Student: The target is a DUF1659 domain-containing protein from Bacillaceae.

Target sequence: MAISNPFDTNVQLVFDAGVDGEGKPVFKKRTYSNFKTDSTPDQIYQVAQALSSLNNLPLYSVQRVDKHEIVE

Starting antibody Fv: VH: QVQLVQSGGGLVQPGGSLRVSCAASGFTLNDYHMDWVRQAPGKGFEWVGRSKNKADNYTTEYAASVRGRFTISRHTSEDLLYLELNTVKTEDTAVYFCARQQPDSFGSGFLLTGLDIWGQGTMVTVSS VL: DIQMTQSPSSVSASVGDRVIITCRASQGDGINVAWYQQKPGRAPRLLIYDAINLQSGVPSRFSGRGSGTEFTLTINSLQPEDFATYYCQQNEGPPLTFGGGTKVEIK

Predicted structure:
Amino acid sequence: MAISNPFDTNVQLVFDAGVDGEGKPVFKKRTYSNFKTDSTPDQIYQVAQALSSLNNLPLYSVQRVDKHEIVE
Amino acid sequence: QVQLVQSGGGLVQPGGSLRVSCAASGFTLNDYHMDWVRQAPGKGFEWVGRSKNKADNYTTEYAASVRGRFTISRHTSEDLLYLELNTVKTEDTAVYFCARQQPDSFGSGFLLTGLDIWGQGTMVTVSS
Amino acid sequence: DIQMTQSPSSVSASVGDRVIITCRASQGDGINVAWYQQKPGRAPRLLIYDAINLQSGVPSRFSGRGSGTEFTLTINSLQPEDFATYYCQQNEGPPLTFGGGTKVEIK
Repeated sequence: MAISNPFDTNVQLVFDAGVDGEGKPVFKKRTYSNFKTDSTPDQIYQVAQALSSLNNLPLYSVQRVDKHEIVE
Repeated sequence: QVQLVQSGGGLVQPGGSLRVSCAASGFTLNDYHMDWVRQAPGKGFEWVGRSKNKADNYTTEYAASVRGRFTISRHTSEDLLYLELNTVKTEDTAVYFCARQQPDSFGSGFLLTGLDIWGQGTMVTVSS
Repeated sequence: DIQMTQSPSSVSASVGDRVIITCRASQGDGINVAWYQQKPGRAPRLLIYDAINLQSGVPSRFSGRGSGTEFTLTINSLQPEDFATYYCQQNEGPPLTFGGGTKVEIK
């Protein structure tokens, strides 16, 4: 009987960094690899909002990237 | 097949000029930000400059070390990118690469994620 | 300008070894990174973008991790074709800056 074990959880955030001198949108992407595999969506979003507050950039996107090992 | 093929280069005296060319095939050059990056013999990489894509009106940016001396331009209908090196110095001796910026997961080019396609490189030697 | 400090500058390793390469940014609020492989006389090859994302066609023994200003490239079970020089690059904005490189050599 095979099961799926998560072993690596990464979060990628995109922040709205306003506009450049030409009026074009500017975004910043940040990757964080220190998330526990059992992190909930609410926990991840709270961290993302805290990071948004600290850097004064509105949060544009939150993505979770998980790796799983398939074992028997 | 997506590729960048470079031509031009060679030996030039200090104070001289030359042009390096970069031809795209398998994709439309106008849709992409394009960078020039150089590597001095036995050394790491130094960013030279960028020509932005059509959506950003092909505007250009340059490293401080080359600003005012180098010009990046495009032949937009022919999928060609150029680097003109003027008033060259011995420290400009390097292999010059053109490279394509990979657009982000939004598909729009808002975020620059890495240089996914590189030309083969063009050696420029500045020597008396 | 963001300086990228890469370590080690070289590593001697055998086929099958795990190799870890570290890259740090000079500024503290975070960056986005890419990783490249370059063989002598060749153009660099993009391996990893956005710190963790494997470029199409790159073997899964390559992986990236990192947060904030510190990032690593790991080669799990080194293969003969992996002997090359590896570079990190911040893609935050101009000027783009590269790490000094890590040469992976056969032991």

Tutor: Every structure and binding effect here is a model's prediction, not a measurement.

Student: Binder residues are marked HC (heavy chain) or LC (light chain), numbered sequentially along each; unmarked residues are the target's. The backbone of HC A55 hydrogen-bonds to K24, and LC I52 rests against N10, Q12, T31 and V65. Would you expect HC A55F/LC I52E to loosen the binder's hold?

Tutor: Yes, the predicted hold loosens greatly, and no reliable pose emerges. Burying a charge where isoleucine sat could be costly, but so could the bulky phenylalanine; this mutant cannot separate them.

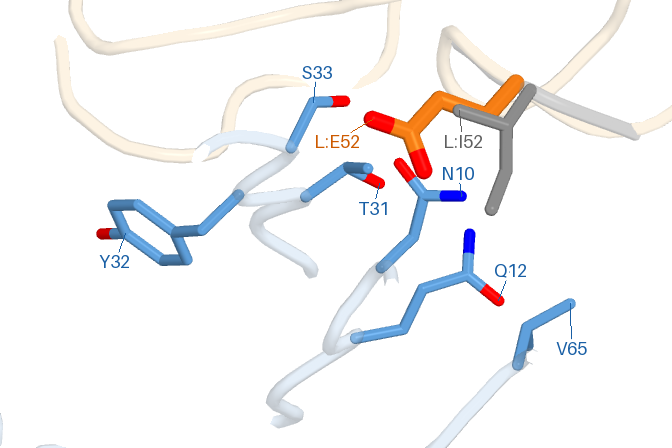
LC I52E overlaid on the parent's pose near N10, Q12, T31 and V65, with the old side chain gray, the new orange and target residues blue. Throughout, dashed lines are the polar contacts of just the one model drawn; the discussion ignores those that don't recur across predictions.

Student: HC L111, in CDR-H3, lies against F27, K28 and K29. Is it true that HC L111I would leave binding unaffected?

Tutor: No, predicted binding rises, so this becomes the parent sequence. Isoleucine keeps F27 and K29 but leaves K28. Its branching may suit this patch, though the contacts alone don't explain the gain.

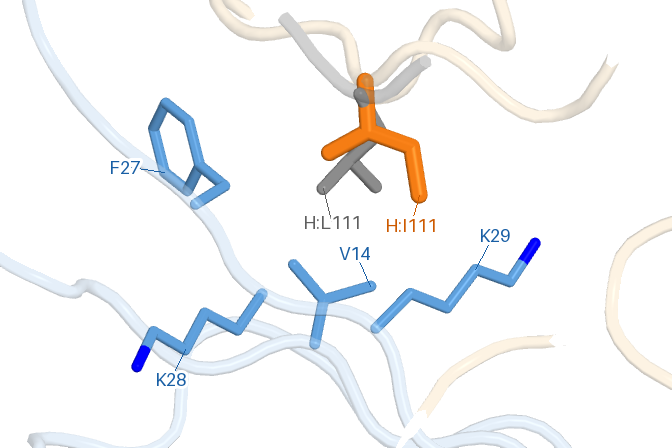
HC L111I with V14, F27, K28 and K29.

Student: LC D50, in CDR-L2, packs and forms a salt bridge with K29, while its backbone hydrogen-bonds to Q12 and T31. Does LC D50V make a better binder?

Tutor: No, a far worse one is predicted, with no dependable pose. Valine cannot pair with the lysine's positive charge, which probably matters. The parent stays.

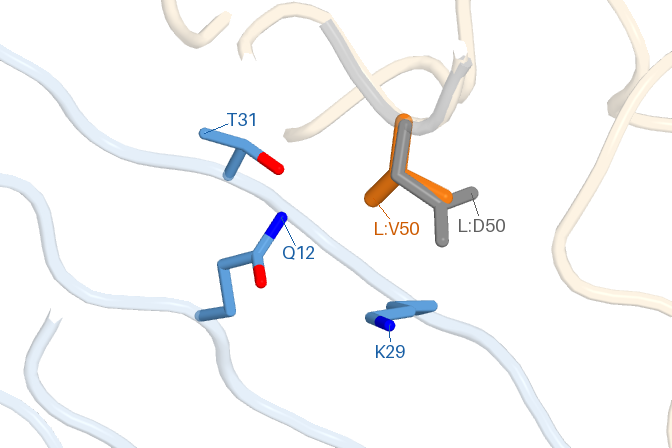
LC D50V overlaid on the parent's pose, with Q12, K29 and T31.

Student: How would you describe the impact of LC D50S, which puts a small polar residue in place of that K29 partner?

Tutor: Strongly negative, most likely, and the model cannot place the binder with confidence. A hydroxyl is apparently no substitute for a negative charge.

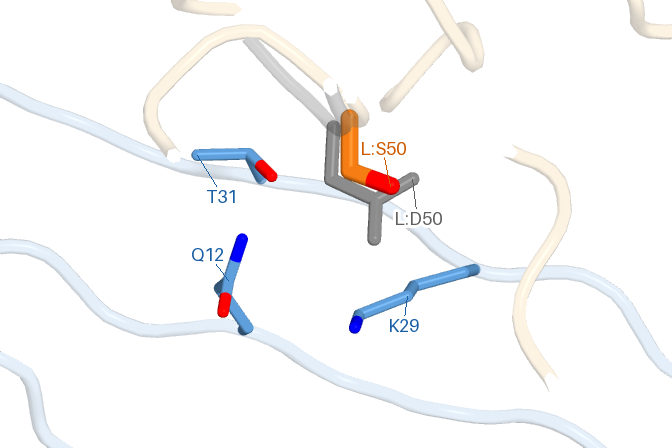
LC D50S overlaid on the parent's pose, with Q12, K29 and T31.

Student: With LC D50E, a longer acid facing K29, is binding tightened or loosened?

Tutor: Loosened, going by the prediction, though less than with valine or serine. Glutamate keeps all the aspartate's contacts, but elsewhere HC A55 loses its bond to K24 and HC D56 approaches the like-charged D20. The extra length may shift the binder, so aspartate stays.

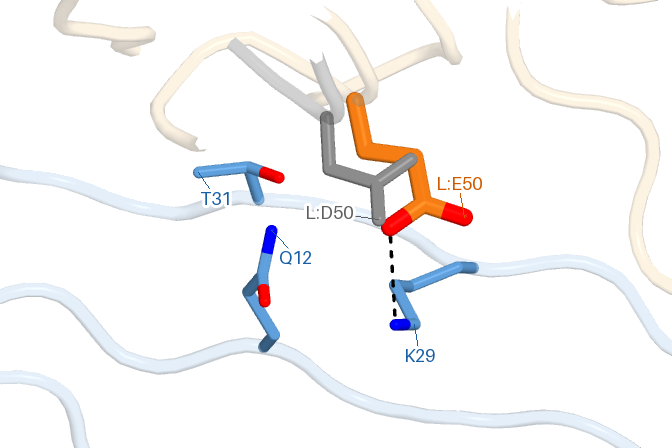
LC D50E with Q12, K29 and T31.

Student: LC G30, in CDR-L1, hydrogen-bonds to R30 through its backbone. Would you expect LC G30Q to loosen the hold?

Tutor: Yes, the modelled hold loosens sharply. Glutamine keeps that bond and adds packing against R30 and Y32, but the HC D104 salt bridge to K29 disappears, as does the backbone pairing of LC G66 with S33. Fitting a side chain here seems to displace more valuable contacts.

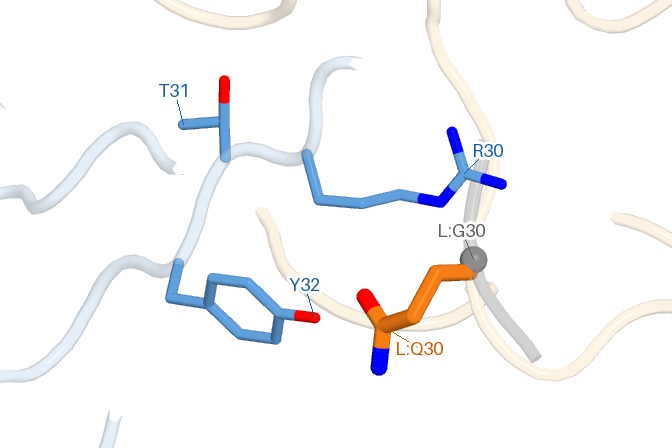
LC G30Q with R30, T31 and Y32.

Student: HC H33 has no consistent target contact, and HC D56, in CDR-H2, forms a salt bridge with K24 in the parent. Is it true that HC H33Y/D56N would leave binding unaffected?

Tutor: No, predicted binding drops steeply, leaving no trustworthy pose. Asparagine removes the charge and tyrosine adds bulk; either or both could be responsible.

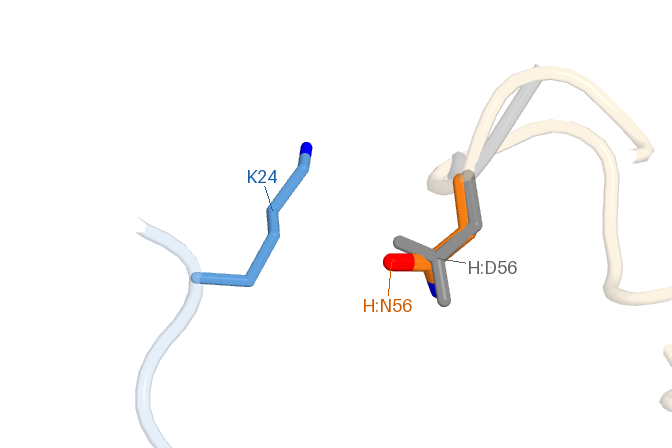
HC D56N overlaid on the parent's pose, with K24.

Student: Does LC D50H, replacing the K29 salt bridge partner with a ring, make a better binder?

Tutor: No, a much worse one is expected, without a settled pose. Histidine is larger and offers no negative charge. Together, the substitutions here suggest that K29 wants an acid, preferably a short one.

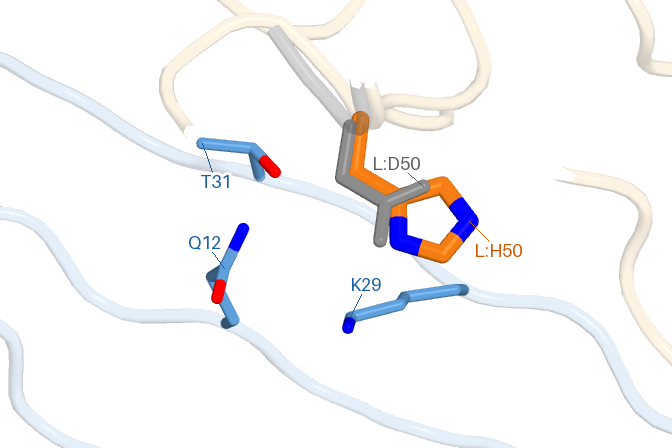
LC D50H overlaid on the parent's pose, with Q12, K29 and T31.

Student: LC D29 only grazes R30 and N55. How would you describe the impact of LC D29Q?

Tutor: Negative, the model suggests. Glutamine reaches L54 and its backbone bonds to Y32, but the HC D56 bridge to K24 and the packing of LC S67 on Y32 are lost. Removing an acid near R30 may also hurt. The parent stays.

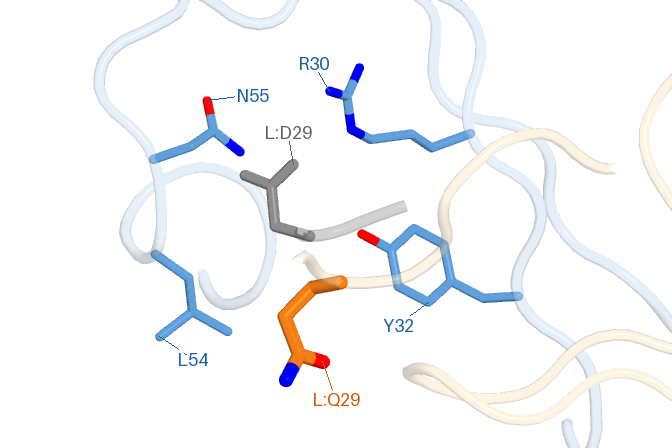
LC D29Q with R30, Y32, L54 and N55.

Student: HC S108, in CDR-H3, makes no lasting contact with the target. With HC S108F, is binding tightened or loosened?

Tutor: Greatly loosened, by the look of the prediction. The new ring meets F27 and Y60, but HC F106 leaves Y60 for Q63, and LC S67 loses its bond to the S33 backbone. The two phenylalanines may be competing for one surface.

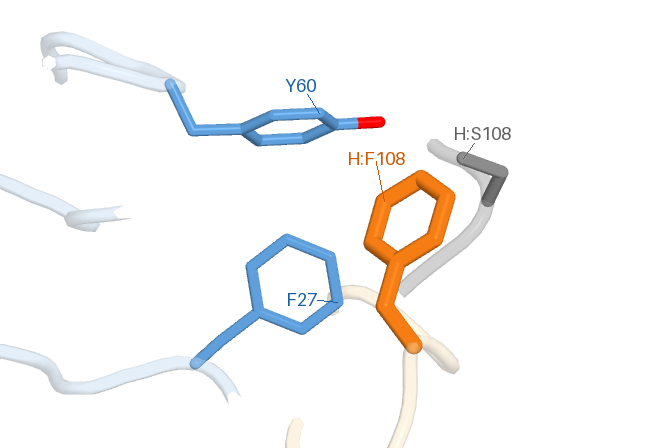
HC S108F with F27 and Y60, the earlier binder overlaid on the mutant's pose.

Student: Would you expect HC D56A, which removes the acid paired with K24, to loosen the hold?

Tutor: Yes, the computed hold loosens. Alanine has no stable target contact, and light-chain bonds rearrange from R30 through S33. Losing a polar anchor at this edge plausibly lets the binder shift, so the parent stays.

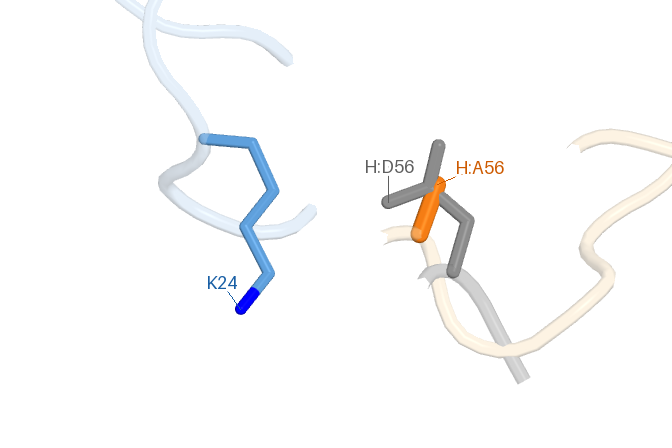
HC D56A with K24.

Student: HC D56 still pairs with K24, and HC G109 just brushes F27. Is it true that HC D56H/G109L would leave binding unaffected?

Tutor: No, predicted binding falls a long way, and the pose becomes uncertain. The acid is gone, and leucine may crowd or stiffen CDR-H3, but neither can be blamed individually.

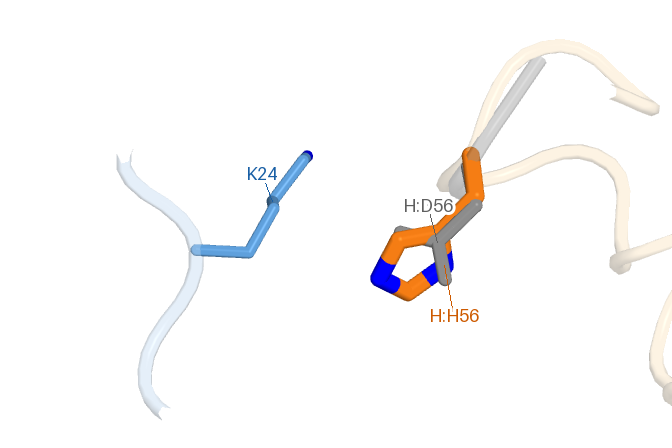
HC D56H overlaid on the parent's pose, with K24.

Student: LC I31, in CDR-L1, has only slight contact with R30. Does LC I31V make a better binder?

Tutor: Yes, it is predicted to, and this is the new parent sequence. Valine itself only skims K29 and R30. However, the backbone of LC D29 now bonds to R30, LC G68 pairs backbones with T31, and LC R65 bonds to the S33 backbone, while LC S67 loses contacts. The smaller side chain may let the light chain settle better along this strand.

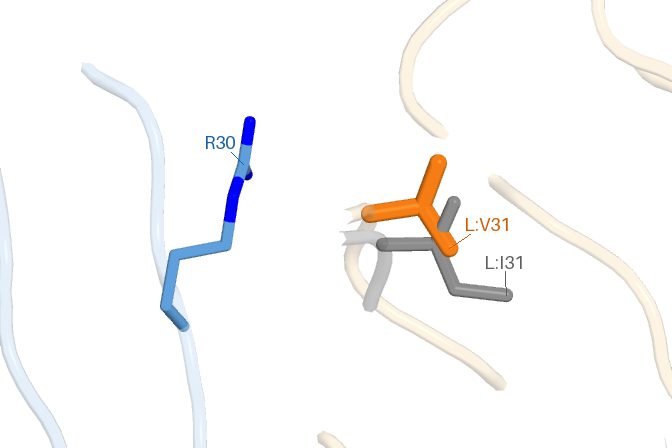
LC I31V with R30.

Student: HC D104 forms a salt bridge with K29. LC E92, in CDR-L3, forms one with R30 and leans on K28. How would you describe the impact of HC D104E/LC E92D?

Tutor: Positive, according to the model, and both substitutions join the parent sequence. Both bridges survive, and the backbone of LC D92 bonds to K28. HC F106 gains F27, HC A55 meets E22, and HC D56 trades its K24 bridge for a bond to the G21 backbone. The new acid lengths may fit better, but neither substitution can take the credit alone.

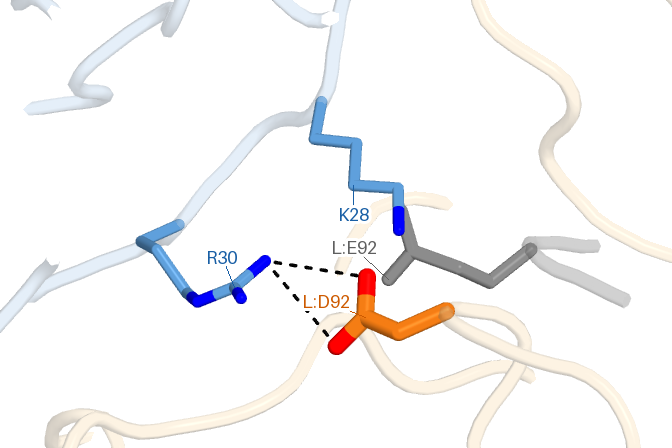
LC E92D with K28 and R30.

Student: HC D56 now hydrogen-bonds to the G21 backbone. With HC D56L, is binding tightened or loosened?

Tutor: Loosened, the prediction indicates. Leucine touches D20, E22 and K24, while HC A55 loses E22 and HC F106 loses S61 and Q63. As with alanine, a nonpolar side chain seems a poor replacement beside this charged loop. The parent stays.

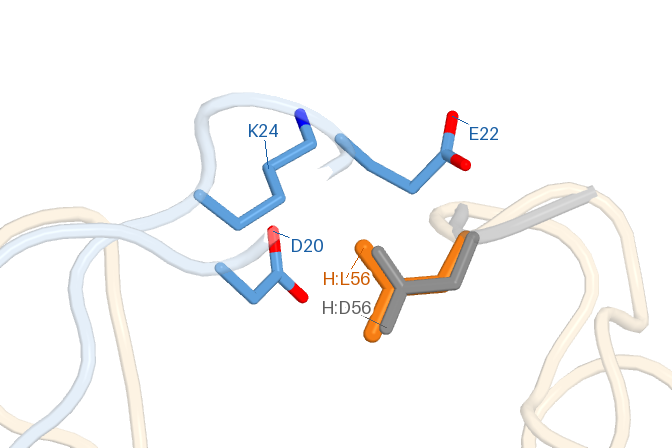
HC D56L with D20, E22 and K24, the earlier binder overlaid on the mutant's pose.

Student: HC A55 sits against E22. Would you expect HC A55S to loosen the hold?

Tutor: No, the predicted hold is essentially unchanged. Serine keeps the packing and adds a hydrogen bond to E22, which perhaps only replaces bonds to water. Alanine stays.

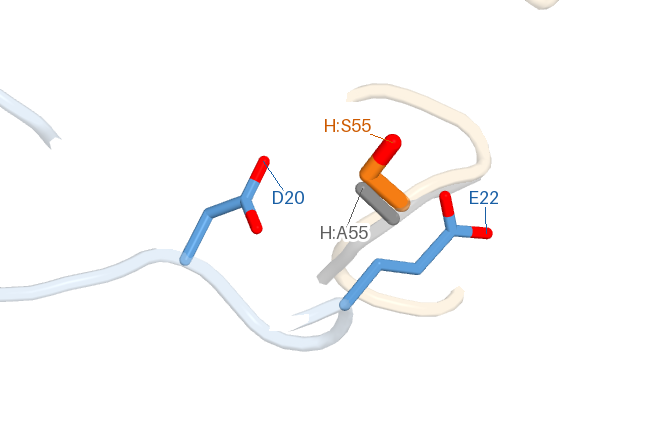
HC A55S with D20 and E22.

Student: Which design is best overall?

Tutor: The one carrying HC D104E/L111I and LC I31V/E92D. It has a confidently modelled interface and is predicted to bind far better than the start.

Its sequence: VH: QVQLVQSGGGLVQPGGSLRVSCAASGFTLNDYHMDWVRQAPGKGFEWVGRSKNKADNYTTEYAASVRGRFTISRHTSEDLLYLELNTVKTEDTAVYFCARQQPESFGSGFILTGLDIWGQGTMVTVSS VL: DIQMTQSPSSVSASVGDRVIITCRASQGDGVNVAWYQQKPGRAPRLLIYDAINLQSGVPSRFSGRGSGTEFTLTINSLQPEDFATYYCQQNDGPPLTFGGGTKVEIK

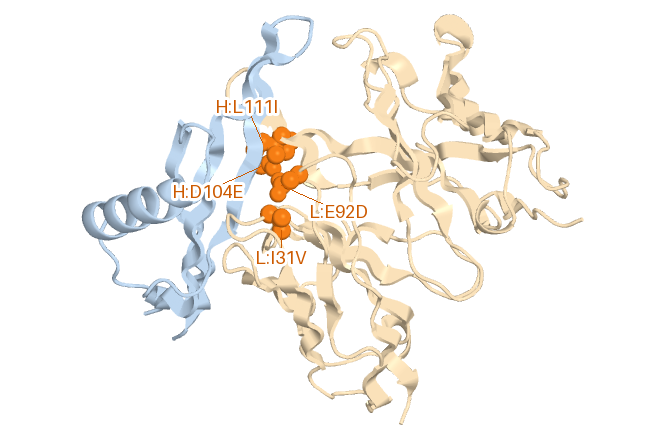
The whole final complex, with the target pale blue, the binder pale orange and side chains that differ from the start as orange spheres.

Student: What does this target want from a binder?

Tutor: The predictions favor acids facing the basic strand residues K29 and R30. K29 takes LC D50, where even glutamate falls short, along with HC E104; R30 takes LC D92.

They also favor hydrophobic side chains on the target's strands: HC I111 on F27 and K29, HC F106 on V14, F27 and Y60, and LC I52 on N10, T31 and V65. Backbone pairing adds to this, with HC F110 meeting P25 and F27, and the framework glycines LC G66 and G68 meeting S33 and T31. Nearby, LC R65 forms a salt bridge with D8. Several of these positions are never varied alone, so their importance is inferred from the modelled structure.

At the edges, the predictions favor glycine at LC 30, valine over isoleucine at LC 31, and alanine or serine at HC 55. They argue against removing the acids at LC 29, LC 50 or HC 56, and against adding bulk at LC 30 or HC 108, where new contacts appear to cost better ones.